# Mutating an antibody Fv against a small secreted protein

The target is a secreted protein, or possibly a single domain of one. The site is formed by arginine-rich strands, a neighbouring helix and the loops around them. The binder is an antibody Fv with a heavy chain (HC) and a light chain (LC).

Target: MVTDQPVAVLPPAADGGRRVRIGGRYVGIAYGLLDVAAFVQEAGLQDWDEMDVVQSSLIDWQGGGPEAWGT

Starting design: VH: QVQLVQSGAEVRKPGASVTVSCKTSGYTFTDHEIVWVRQAPGQGLEWMGVIEAQVGVTYFAQKFKGRVTLTRDTSTSTVFMELSSLRSDDTAIYYCARLPAGLGELWGGKVEAFWGQGTLVTVSS VL: DIVMTQSPLSLPVTPGEAASISCRSSQSVLSGLGSTFLDWYLQKPGQSPQLLIYLVSNRATGVPHRFSGSGSGTEFTLKISRVEAEDVGVYYCMQSLKSPTFGQGTKVEIK

Predicted starting complex, target first:
């Protein structure tokens, strides 16, 4: 589902990554919080760190929170 | 070379279902999404839905929610679009596409879209 | 849904002349992250659509420099500086900020 939040992080996948959408666009595969931060920076926002990613209300975490990565 | 090759034309009666396949090649299937777009005769493009190939997460335009099912087979790099409860106004060319991912600069400096050849579905009594 | 409205819907042109196509969105297509999710596609007669412009003003790979895009907020323009015969077809704007939607199309044809 396309969400009203600008960033969606999809459920963890079997390849160890989480797909990321910004708006209605698929932007790539994140393997951790820094990758999500990199995608947000490429979307034109200021430098984000891991804490910004964890705390931001702009991110819709699907199928697992910011701590759910891998396996 | 990236290619999306769709199954052939279909004719159905109202109330039936149809499935269109989209076989992809030339790229890593599970790294991308496939979008479905249709075009009724003489009309414009209409976005229907999208499937993310690795996890299988789907999104649909509200108009099609409940009638469209998107699935994929990662072993054959193929996406399937099923449209049910067909009506005569579902007569259209149905396209699968890999639209640009990323924000324009992420993958090799190239920004490209790839479209299937289209599949005509005719719904008539 | 965000409604995309194009004008004109039909645009006869003489080769070598400039062409301009407008696209208006019913609400802003600027994301909360600063990107404007507005793209332009061309569908030549009998062909599948092809990407021309992404994110308002960026040409897709292989797209000639005579195509340019501009705009912000709810108002967007595609310009063709010198129309060639191969440019005939239907041009669509598309937003992808929310559930993606296309404009109705602008048919460009040689007069």
């Amino acid at each position: 589902m396309v969400t009203d939040q600008p960033v969606a992080v999809l459920p963890p996948a079997a390849d160890g990554g989480r797909r990321v959408r910004i708006g209605g666009r698929y932007v790539g595969i994140a393997y951790g919080l820094l990758d999500v931060a990199a995608f947000v920076q490429e979307a034109g926002l200021q430098d984000w760190d891991e804490m910004d990613v964890v705390q931001s209300s702009l991110i819709d975490w699907q199928g697992g929170g910011p701590e759910a990565w891998g396996t | 070379q990236v290619q999306l090759v769709q199954s052939g034309a279909e004719v159905r009666k109202p109330g039936a279902s149809v499935t269109v396949s989209c076989k992809t090649s030339g790229y890593t299937f599970t790294d991308h999404e496939i979008v479905w777009v249709r075009q009724a005769p003489g009309q414009g493009l209409e976005w229907m839905g999208v499937i993310e190939a690795q996890v299988g997460v789907t999104y649909f335009a509200q108009k099609f929610k409940g009638r469209v099912t998107l699935t994929r087979d990662t072993s054959t790099s193929t996406v399937f679009m099923e449209l049910s409860s067909l009506r005569s106004d579902d007569t259209a060319i149905y396209y699968c596409a890999r639209l640009p991912a990323g924000l324009g600069e992420l993958w090799g400096g190239k920004v490209e879209a790839f479209w299937g050849q289209g599949t005509l579905v005719t719904v008539s009594s | 849904d965000i409604v995309m409205t194009q004008s004109p819907l039909s645009l006869p042109v003489t080769p070598g002349e400039a062409a301009s196509i407008s696209c208006r969105s019913s609400q802003s297509v600027l994301s909360g992250l600063g990107s404007t999710f507005l793209d332009w596609y061309l569908q030549k007669p009998g062909q599948s659509p092809q990407l021309l412009i992404y994110l308002v003003s960026n040409r897709a790979t292989g797209v000639p420099h005579r195509f340019s895009g501009s705009g912000s907020g709810t108002e967007f323009t595609l310009k063709i500086s010198r129309v060639e015969a191969e440019d005939v077809g239907v041009y669509y704007c598309m937003q992808s900020l929310k559930s993606p939607t296309f404009g109705q199309g602008t048919k460009v044809e040689i007069k």

Numbering is sequential along each chain, not by an antibody scheme, and residues without an HC or LC label belong to the target. All structures and statements about binding here come from computed models of the interface, not from measurement.

In the starting model, HC E52, HC E33 and LC D39 form salt bridges with R19, R21 and R25, respectively. CDR-H3 lies across Y26, V27 and the helix bearing F39, E42 and A43, while LC L33 rests against P6, V7, I22, A43 and L45. Each mutant is built on and compared with the current lead, initially the starting design.

## The CDR-L1 region

LC S35V makes predicted binding much weaker. The serine hydrogen-bonds to the backbone of A43 through both its main chain and its hydroxyl. Valine lacks the hydroxyl and adds branched bulk, which probably suits this close polar contact poorly, although the mutant yields no reliable pose to examine.

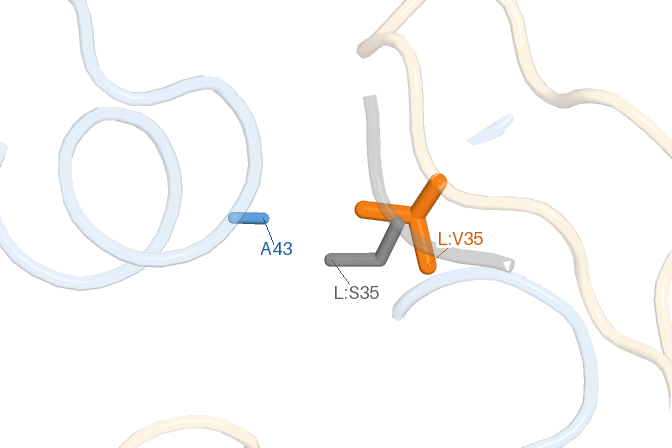
LC S35V beside target A43, with the old side chain in gray, the new one in orange and target residues in blue. In every panel, a dashed line is a polar contact in that particular model; the discussion ignores those that don't recur across predictions.

With LC D39Y, predicted binding is far weaker, and the model cannot place the Fv with confidence. Tyrosine replaces the carboxylate that pairs with R25 with a large neutral ring, so both lost charge and crowding may contribute.

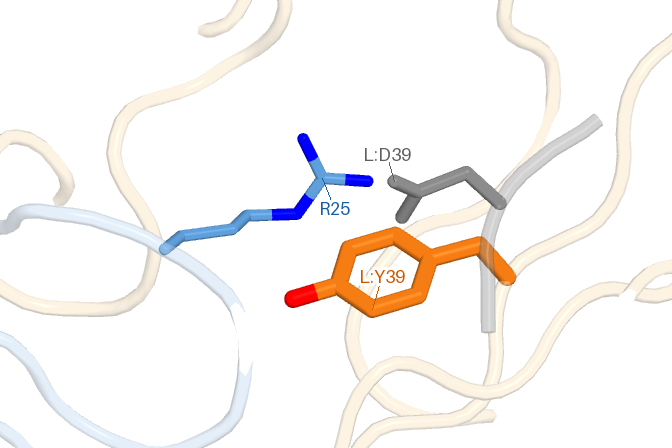
LC D39Y and target R25.

## The HC loops and CDR-L3

HC A53P/Q54E with LC V29L leaves predicted binding about the same. Neither HC 53 nor LC 29 touches the target consistently, before or after. HC E54 lies against A13 and R19 as the glutamine does, but brings a negative charge near D15, which may offset any attraction to the arginine.

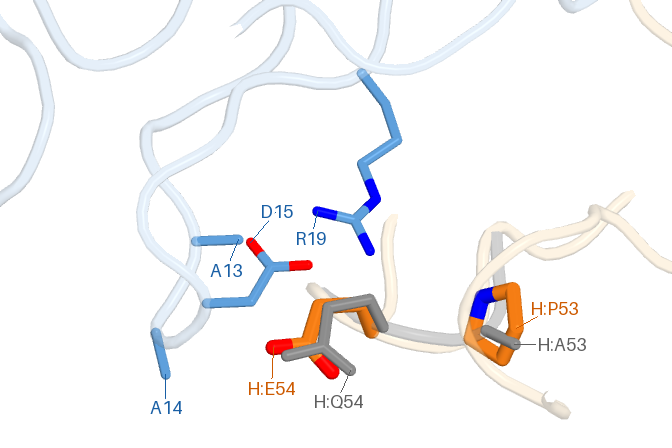
HC A53P/Q54E with target A13, A14, D15 and R19.

The HC D31N/E52D/L103F mutant shows stronger predicted binding and becomes the current lead. HC N31 retains the backbone hydrogen bond to Y26 and adds contact with I29. The shorter HC D52 still touches L10 but loses the R19 salt bridge in this model. HC F103 keeps the leucine's contacts with V27, E42 and A43 and also reaches I22. Fuller nonpolar packing is a plausible source of the gain, but the mutations are not tested separately.

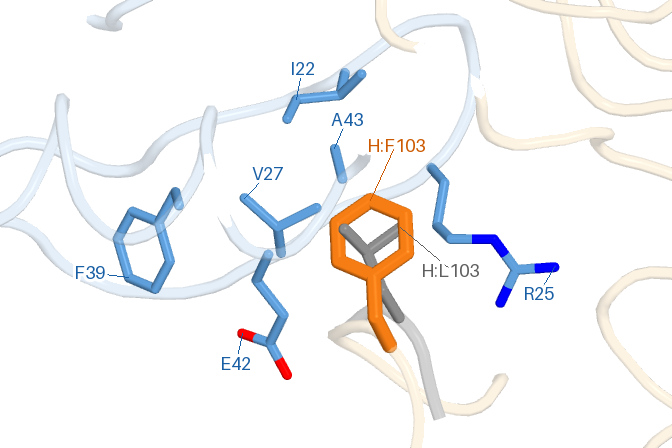
HC L103F among target I22, R25, V27, F39, E42 and A43.

Predicted binding is weaker for LC S96W. The backbone hydrogen bond to G24 survives and the indole lies against R25, but LC L55 loses its contact with that arginine and HC T30 its hydrogen bond to R19. The large ring may disturb how the Fv sits.

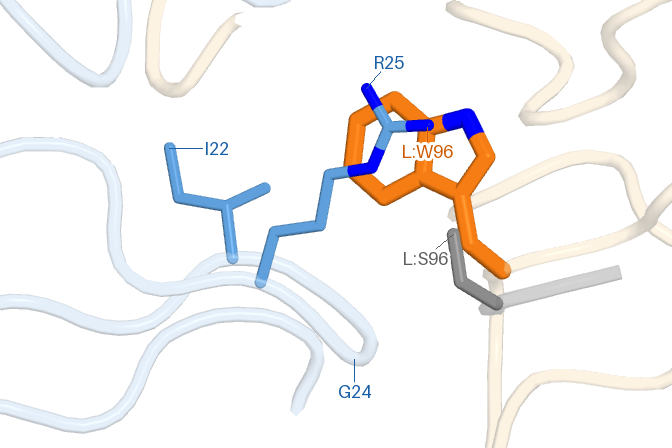
LC S96W near target I22, G24 and R25.

Combining HC V55I/E105L with LC G32E gives much weaker predicted binding and no dependable pose. In the current lead, HC V55 touches A13, HC E105 has no consistent target partner, and LC G32 only grazes L45. These peripheral contacts do not explain so large a loss.

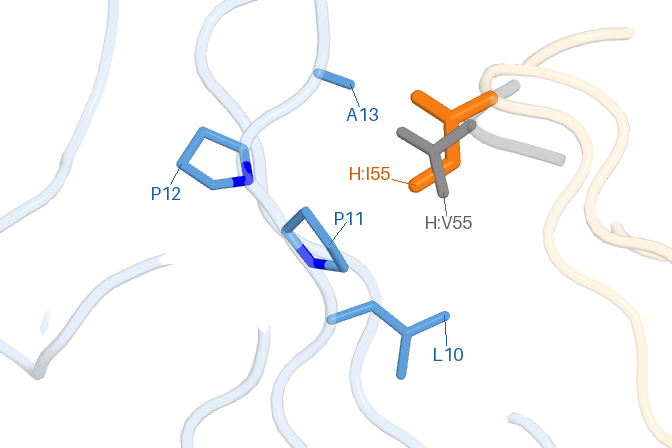
HC V55I with target L10, P11, P12 and A13.

HC Y59R weakens predicted binding. The tyrosine rests on M1, V2 and R21, whereas the arginine gives up that packing and places its positive charge near R21. Repulsion and the missing ring probably both count against it.

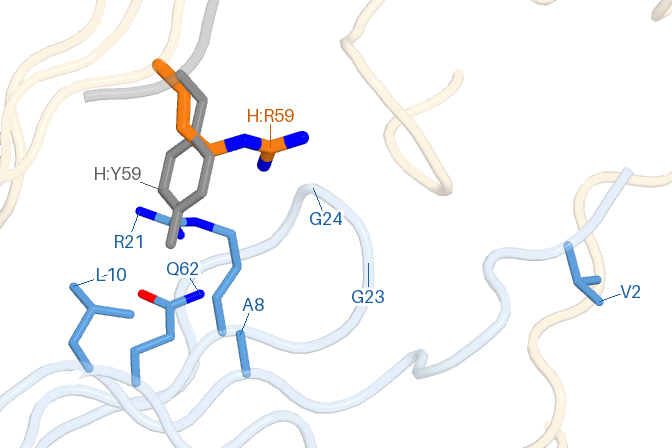
HC Y59R with target V2, A8, L10, R21, G23, G24 and Q62.

For HC V55I with LC S96D, predicted binding is weaker. Locally both mutations add contacts: HC I55 reaches P11 as well as A13, and LC D96 keeps its bond to G24 while forming a salt bridge with R25. Elsewhere, however, LC L33 loses its backbone hydrogen bond with L45, HC D52 leaves L10, and HC E105 approaches the like-charged E42. These shifts may outweigh the additions.

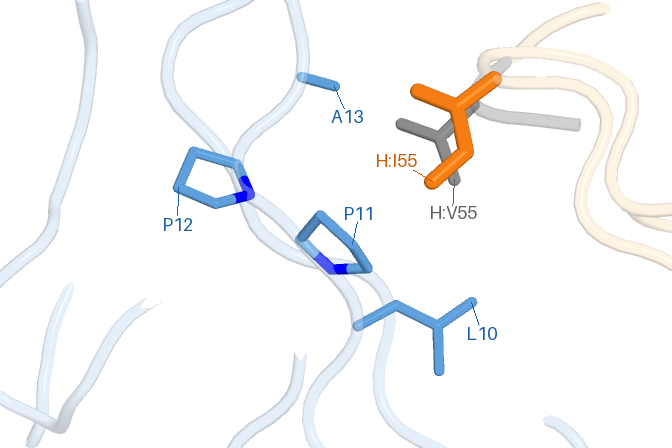
HC V55I beside target P11 and A13, with L10 and P12 also drawn.

## Around R25 and the L45 loop

LC D39E results in far weaker predicted binding, with no trustworthy pose. Glutamate preserves the charge and is only one methylene longer. Together with the tyrosine mutant, this suggests that pairing with R25 depends on aspartate's short reach as well as its charge.

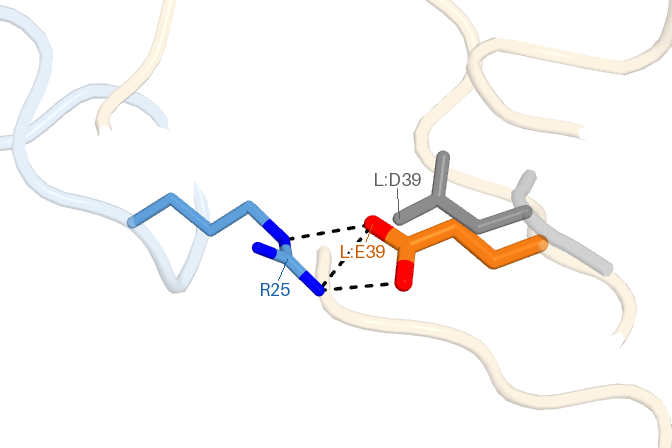
LC D39E and target R25.

Pairing HC E105L with LC S96D weakens predicted binding. HC L105 merely brushes E42, while LC D96 again contacts G24 and forms a salt bridge with R25. Both mutants carrying this aspartate fall behind the current lead, perhaps because LC D39 already serves R25, but neither isolates its effect.

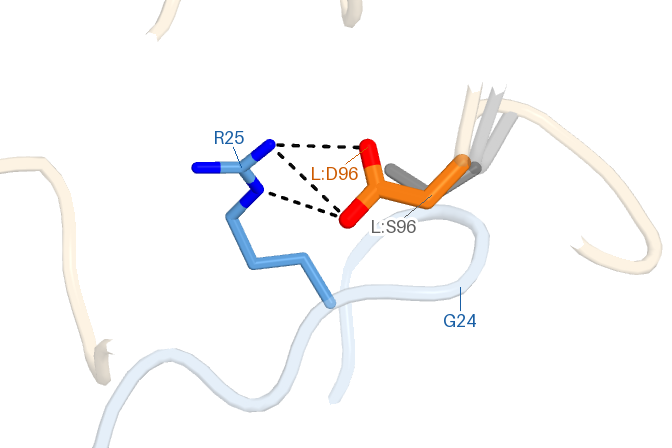
LC S96D beside target G24 and R25.

LC G32E alone makes predicted binding much stronger, and this mutant becomes the current lead. Where glycine grazes L45, glutamate lightly touches P6, L45 and L58, too little to explain the gain. Replacing a flexible glycine might steady the loop that presents LC L33. The earlier loss with this mutation therefore seems to stem from its companions, HC V55I/E105L, or from the combination.

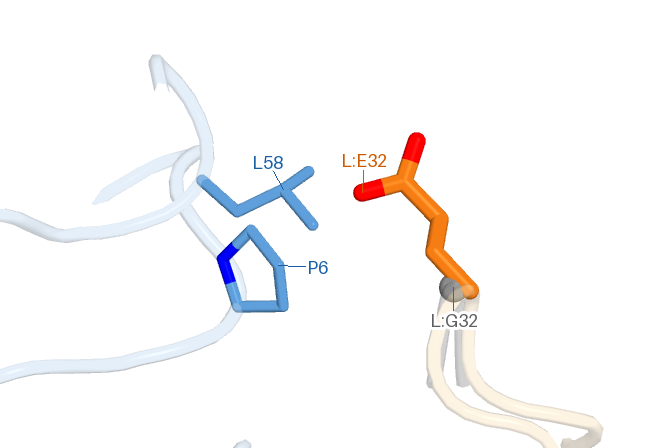
LC G32E near target P6 and L58.

## CDR-H3 and the neighbouring LC positions

Predicted binding is stronger with HC L106Y and LC S99W, and both are carried into the current lead. HC Y106 keeps the leucine's contact with F39, adds G28, and hydrogen-bonds to the backbone of I29, using both its ring and its hydroxyl. LC W99 lies against R21 and G24, where serine has no steady contact. Nearby, the backbones of HC G104 and HC E105 gain hydrogen bonds to E42, and HC W107 bonds to the backbone of V27. CDR-H2 loses packing on L10 and R21, apparently an acceptable trade.

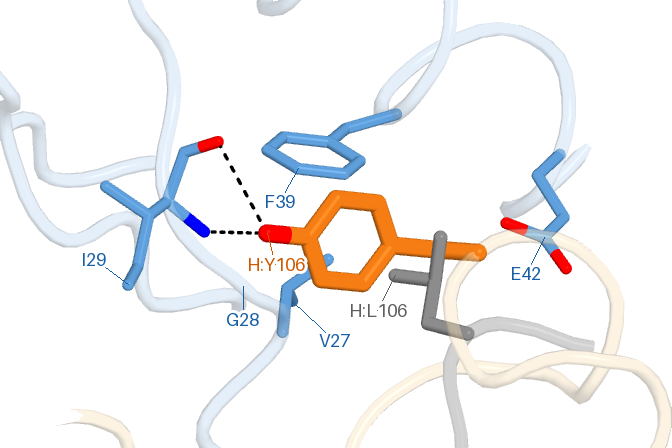
HC L106Y with target V27, G28, I29, F39 and E42.

HC E105Q has no appreciable effect on predicted binding. Glutamine removes the like-charge pairing with E42 but also the packing against it, while the backbone hydrogen bond remains. That main-chain bond may matter more here than the charge.

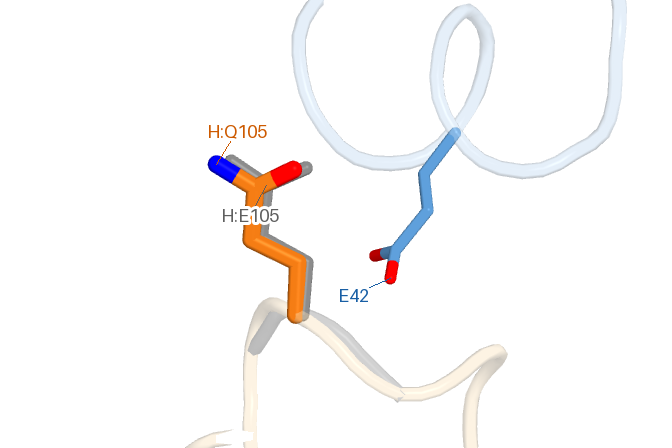
HC E105Q beside target E42.

The mutant carrying HC G102R/Y106D and LC L33F has much weaker predicted binding. HC R102 touches V27 and bonds to the backbone of E42, but forfeits the glycine's backbone hydrogen bonds with R25 and Y26. HC D106 holds none of the tyrosine's contacts, and HC G104 and HC E105 lose their bonds to E42. LC F33 retains the leucine's contacts and adds L58, so disruption of CDR-H3 is the likelier cause.

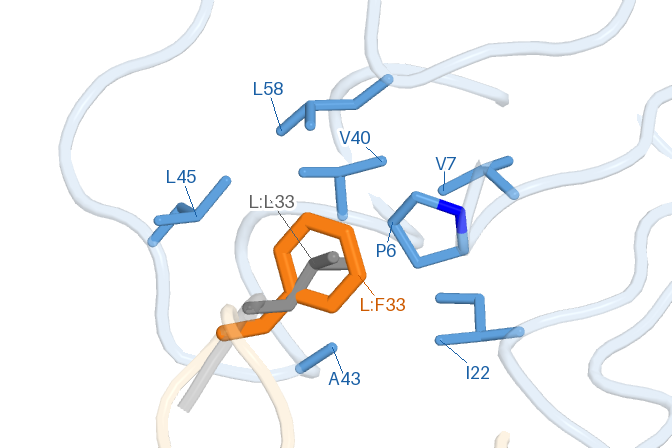
LC L33F among target P6, V7, I22, V40, A43, L45 and L58.

HC V55I with the framework mutation LC Y54W gives weaker predicted binding. Neither gains a partner: HC I55 still rests on A13, and LC W54, like the tyrosine, only skims R25. The HC G104 bond to E42 and the LC L55 contact with R25 disappear, suggesting that the added bulk shifts neighbouring loops.

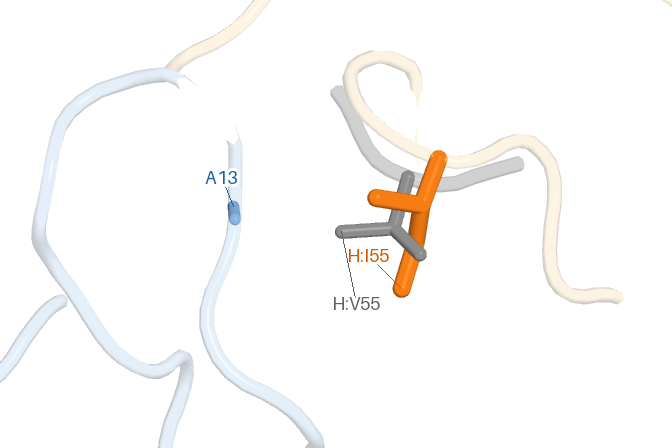
HC V55I against target A13.

Predicted binding is essentially unchanged by LC W99D. Aspartate trades the packing on R21 and G24 for contact with M1 and a hydrogen bond to its backbone. LC L97 loses its backbone bond with G24, while CDR-H2 picks up contacts with L10, P11 and R21. Tryptophan thus seems dispensable, which hints, without proving, that HC Y106 supplies more of their joint gain.

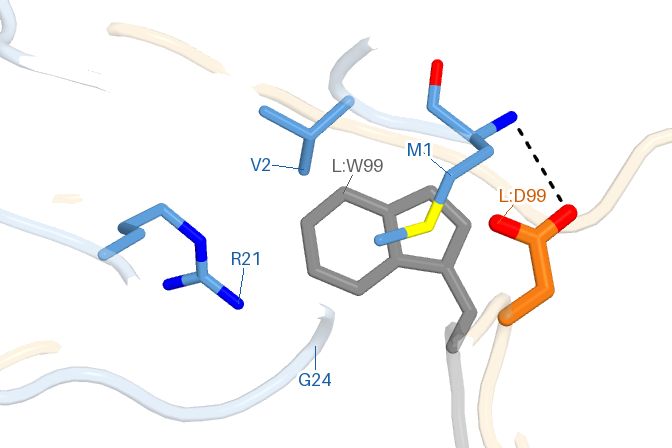
LC W99D with target M1, V2, R21 and G24.

## The arginine-rich strands

HC E33Q/D52P with LC D39A leaves predicted binding far weaker and the pose unresolved. In the current lead, HC E33 pairs with R21 and touches Y26, HC D52 has regained the salt bridge with R19, and LC D39 pairs with R25. Removing these charges together probably strips the site of its electrostatic match, though their individual shares are unknown.

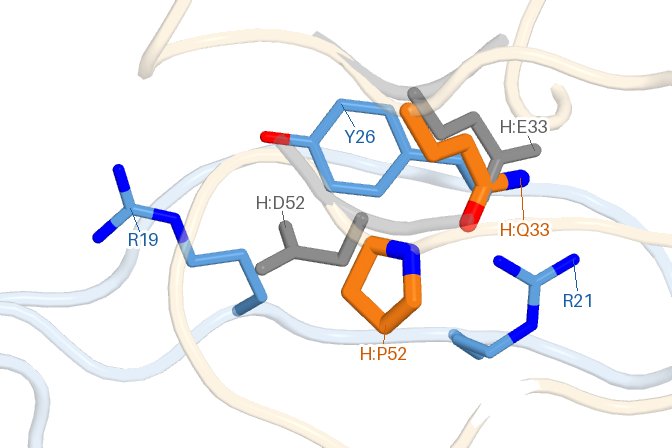
HC E33Q/D52P laid onto the earlier design's pose, with target R19, R21 and Y26.

With HC H32N/G102I and LC D39E, predicted binding is much weaker and no convincing pose emerges. HC H32 makes only slight contact with Y26, but the HC G102 backbone bonds to R25 and Y26, a close approach that isoleucine may obstruct. LC D39E causes a large loss by itself, so the cost of the HC mutations cannot be judged.

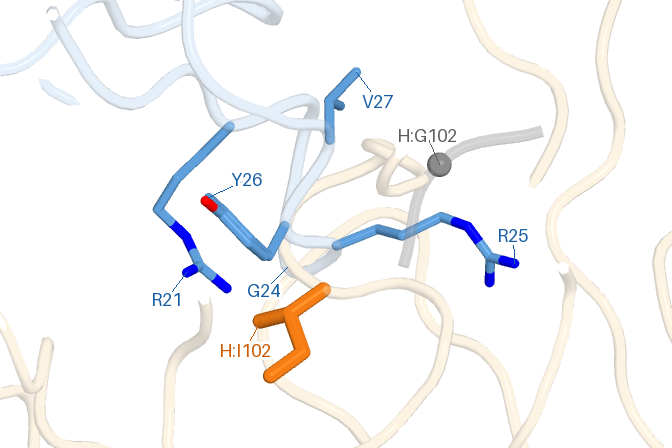
HC G102I laid onto the earlier design's pose, with target R21, G24, R25, Y26 and V27.

## What the target asks of a binder

The best design overall carries HC D31N/E52D/L103F/L106Y and LC G32E/S99W. Its interface is modelled with confidence, and its predicted binding is much stronger than that of the starting design.

Final design: VH: QVQLVQSGAEVRKPGASVTVSCKTSGYTFTNHEIVWVRQAPGQGLEWMGVIDAQVGVTYFAQKFKGRVTLTRDTSTSTVFMELSSLRSDDTAIYYCARLPAGFGEYWGGKVEAFWGQGTLVTVSS VL: DIVMTQSPLSLPVTPGEAASISCRSSQSVLSELGSTFLDWYLQKPGQSPQLLIYLVSNRATGVPHRFSGSGSGTEFTLKISRVEAEDVGVYYCMQSLKWPTFGQGTKVEIK

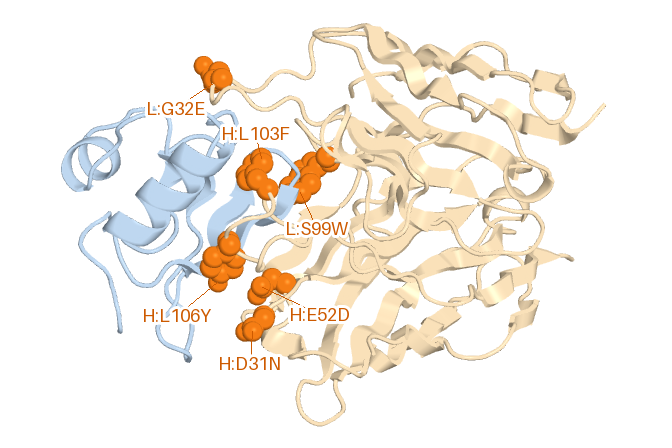
The final complex, with the target in pale blue, the binder in pale orange and side chains that differ from the start as orange spheres.

The predictions favor acidic partners for the target's arginines: HC D52 for R19, HC E33 for R21 and, most clearly, LC D39 for R25, where even glutamate is a poor substitute. They also favor small residues where the Fv meets the target's backbone, namely serine at LC 35 and LC 96 and probably glycine at HC 102.

On the nonpolar surface, the favored design places LC L33 against P6, V7, I22 and L45, HC F103 between the strands and the helix, and HC Y106 against F39 with its hydroxyl reaching I29. The evidence for those aromatic residues comes from combined mutations. Glutamate at LC 32 gives the clearest individual gain, while HC 105 tolerates glutamine and LC 99 aspartate.

The predictions argue against a positive charge at HC 59 beside R21, extra bulk at LC 35, 39 or 96, and mutations that disturb the backbone bonds of CDR-H3. Mutants containing HC V55I or LC S96D also fare poorly, though always alongside other changes. A new contact, even a salt bridge, appears to help only when the rest of the interface can accommodate it.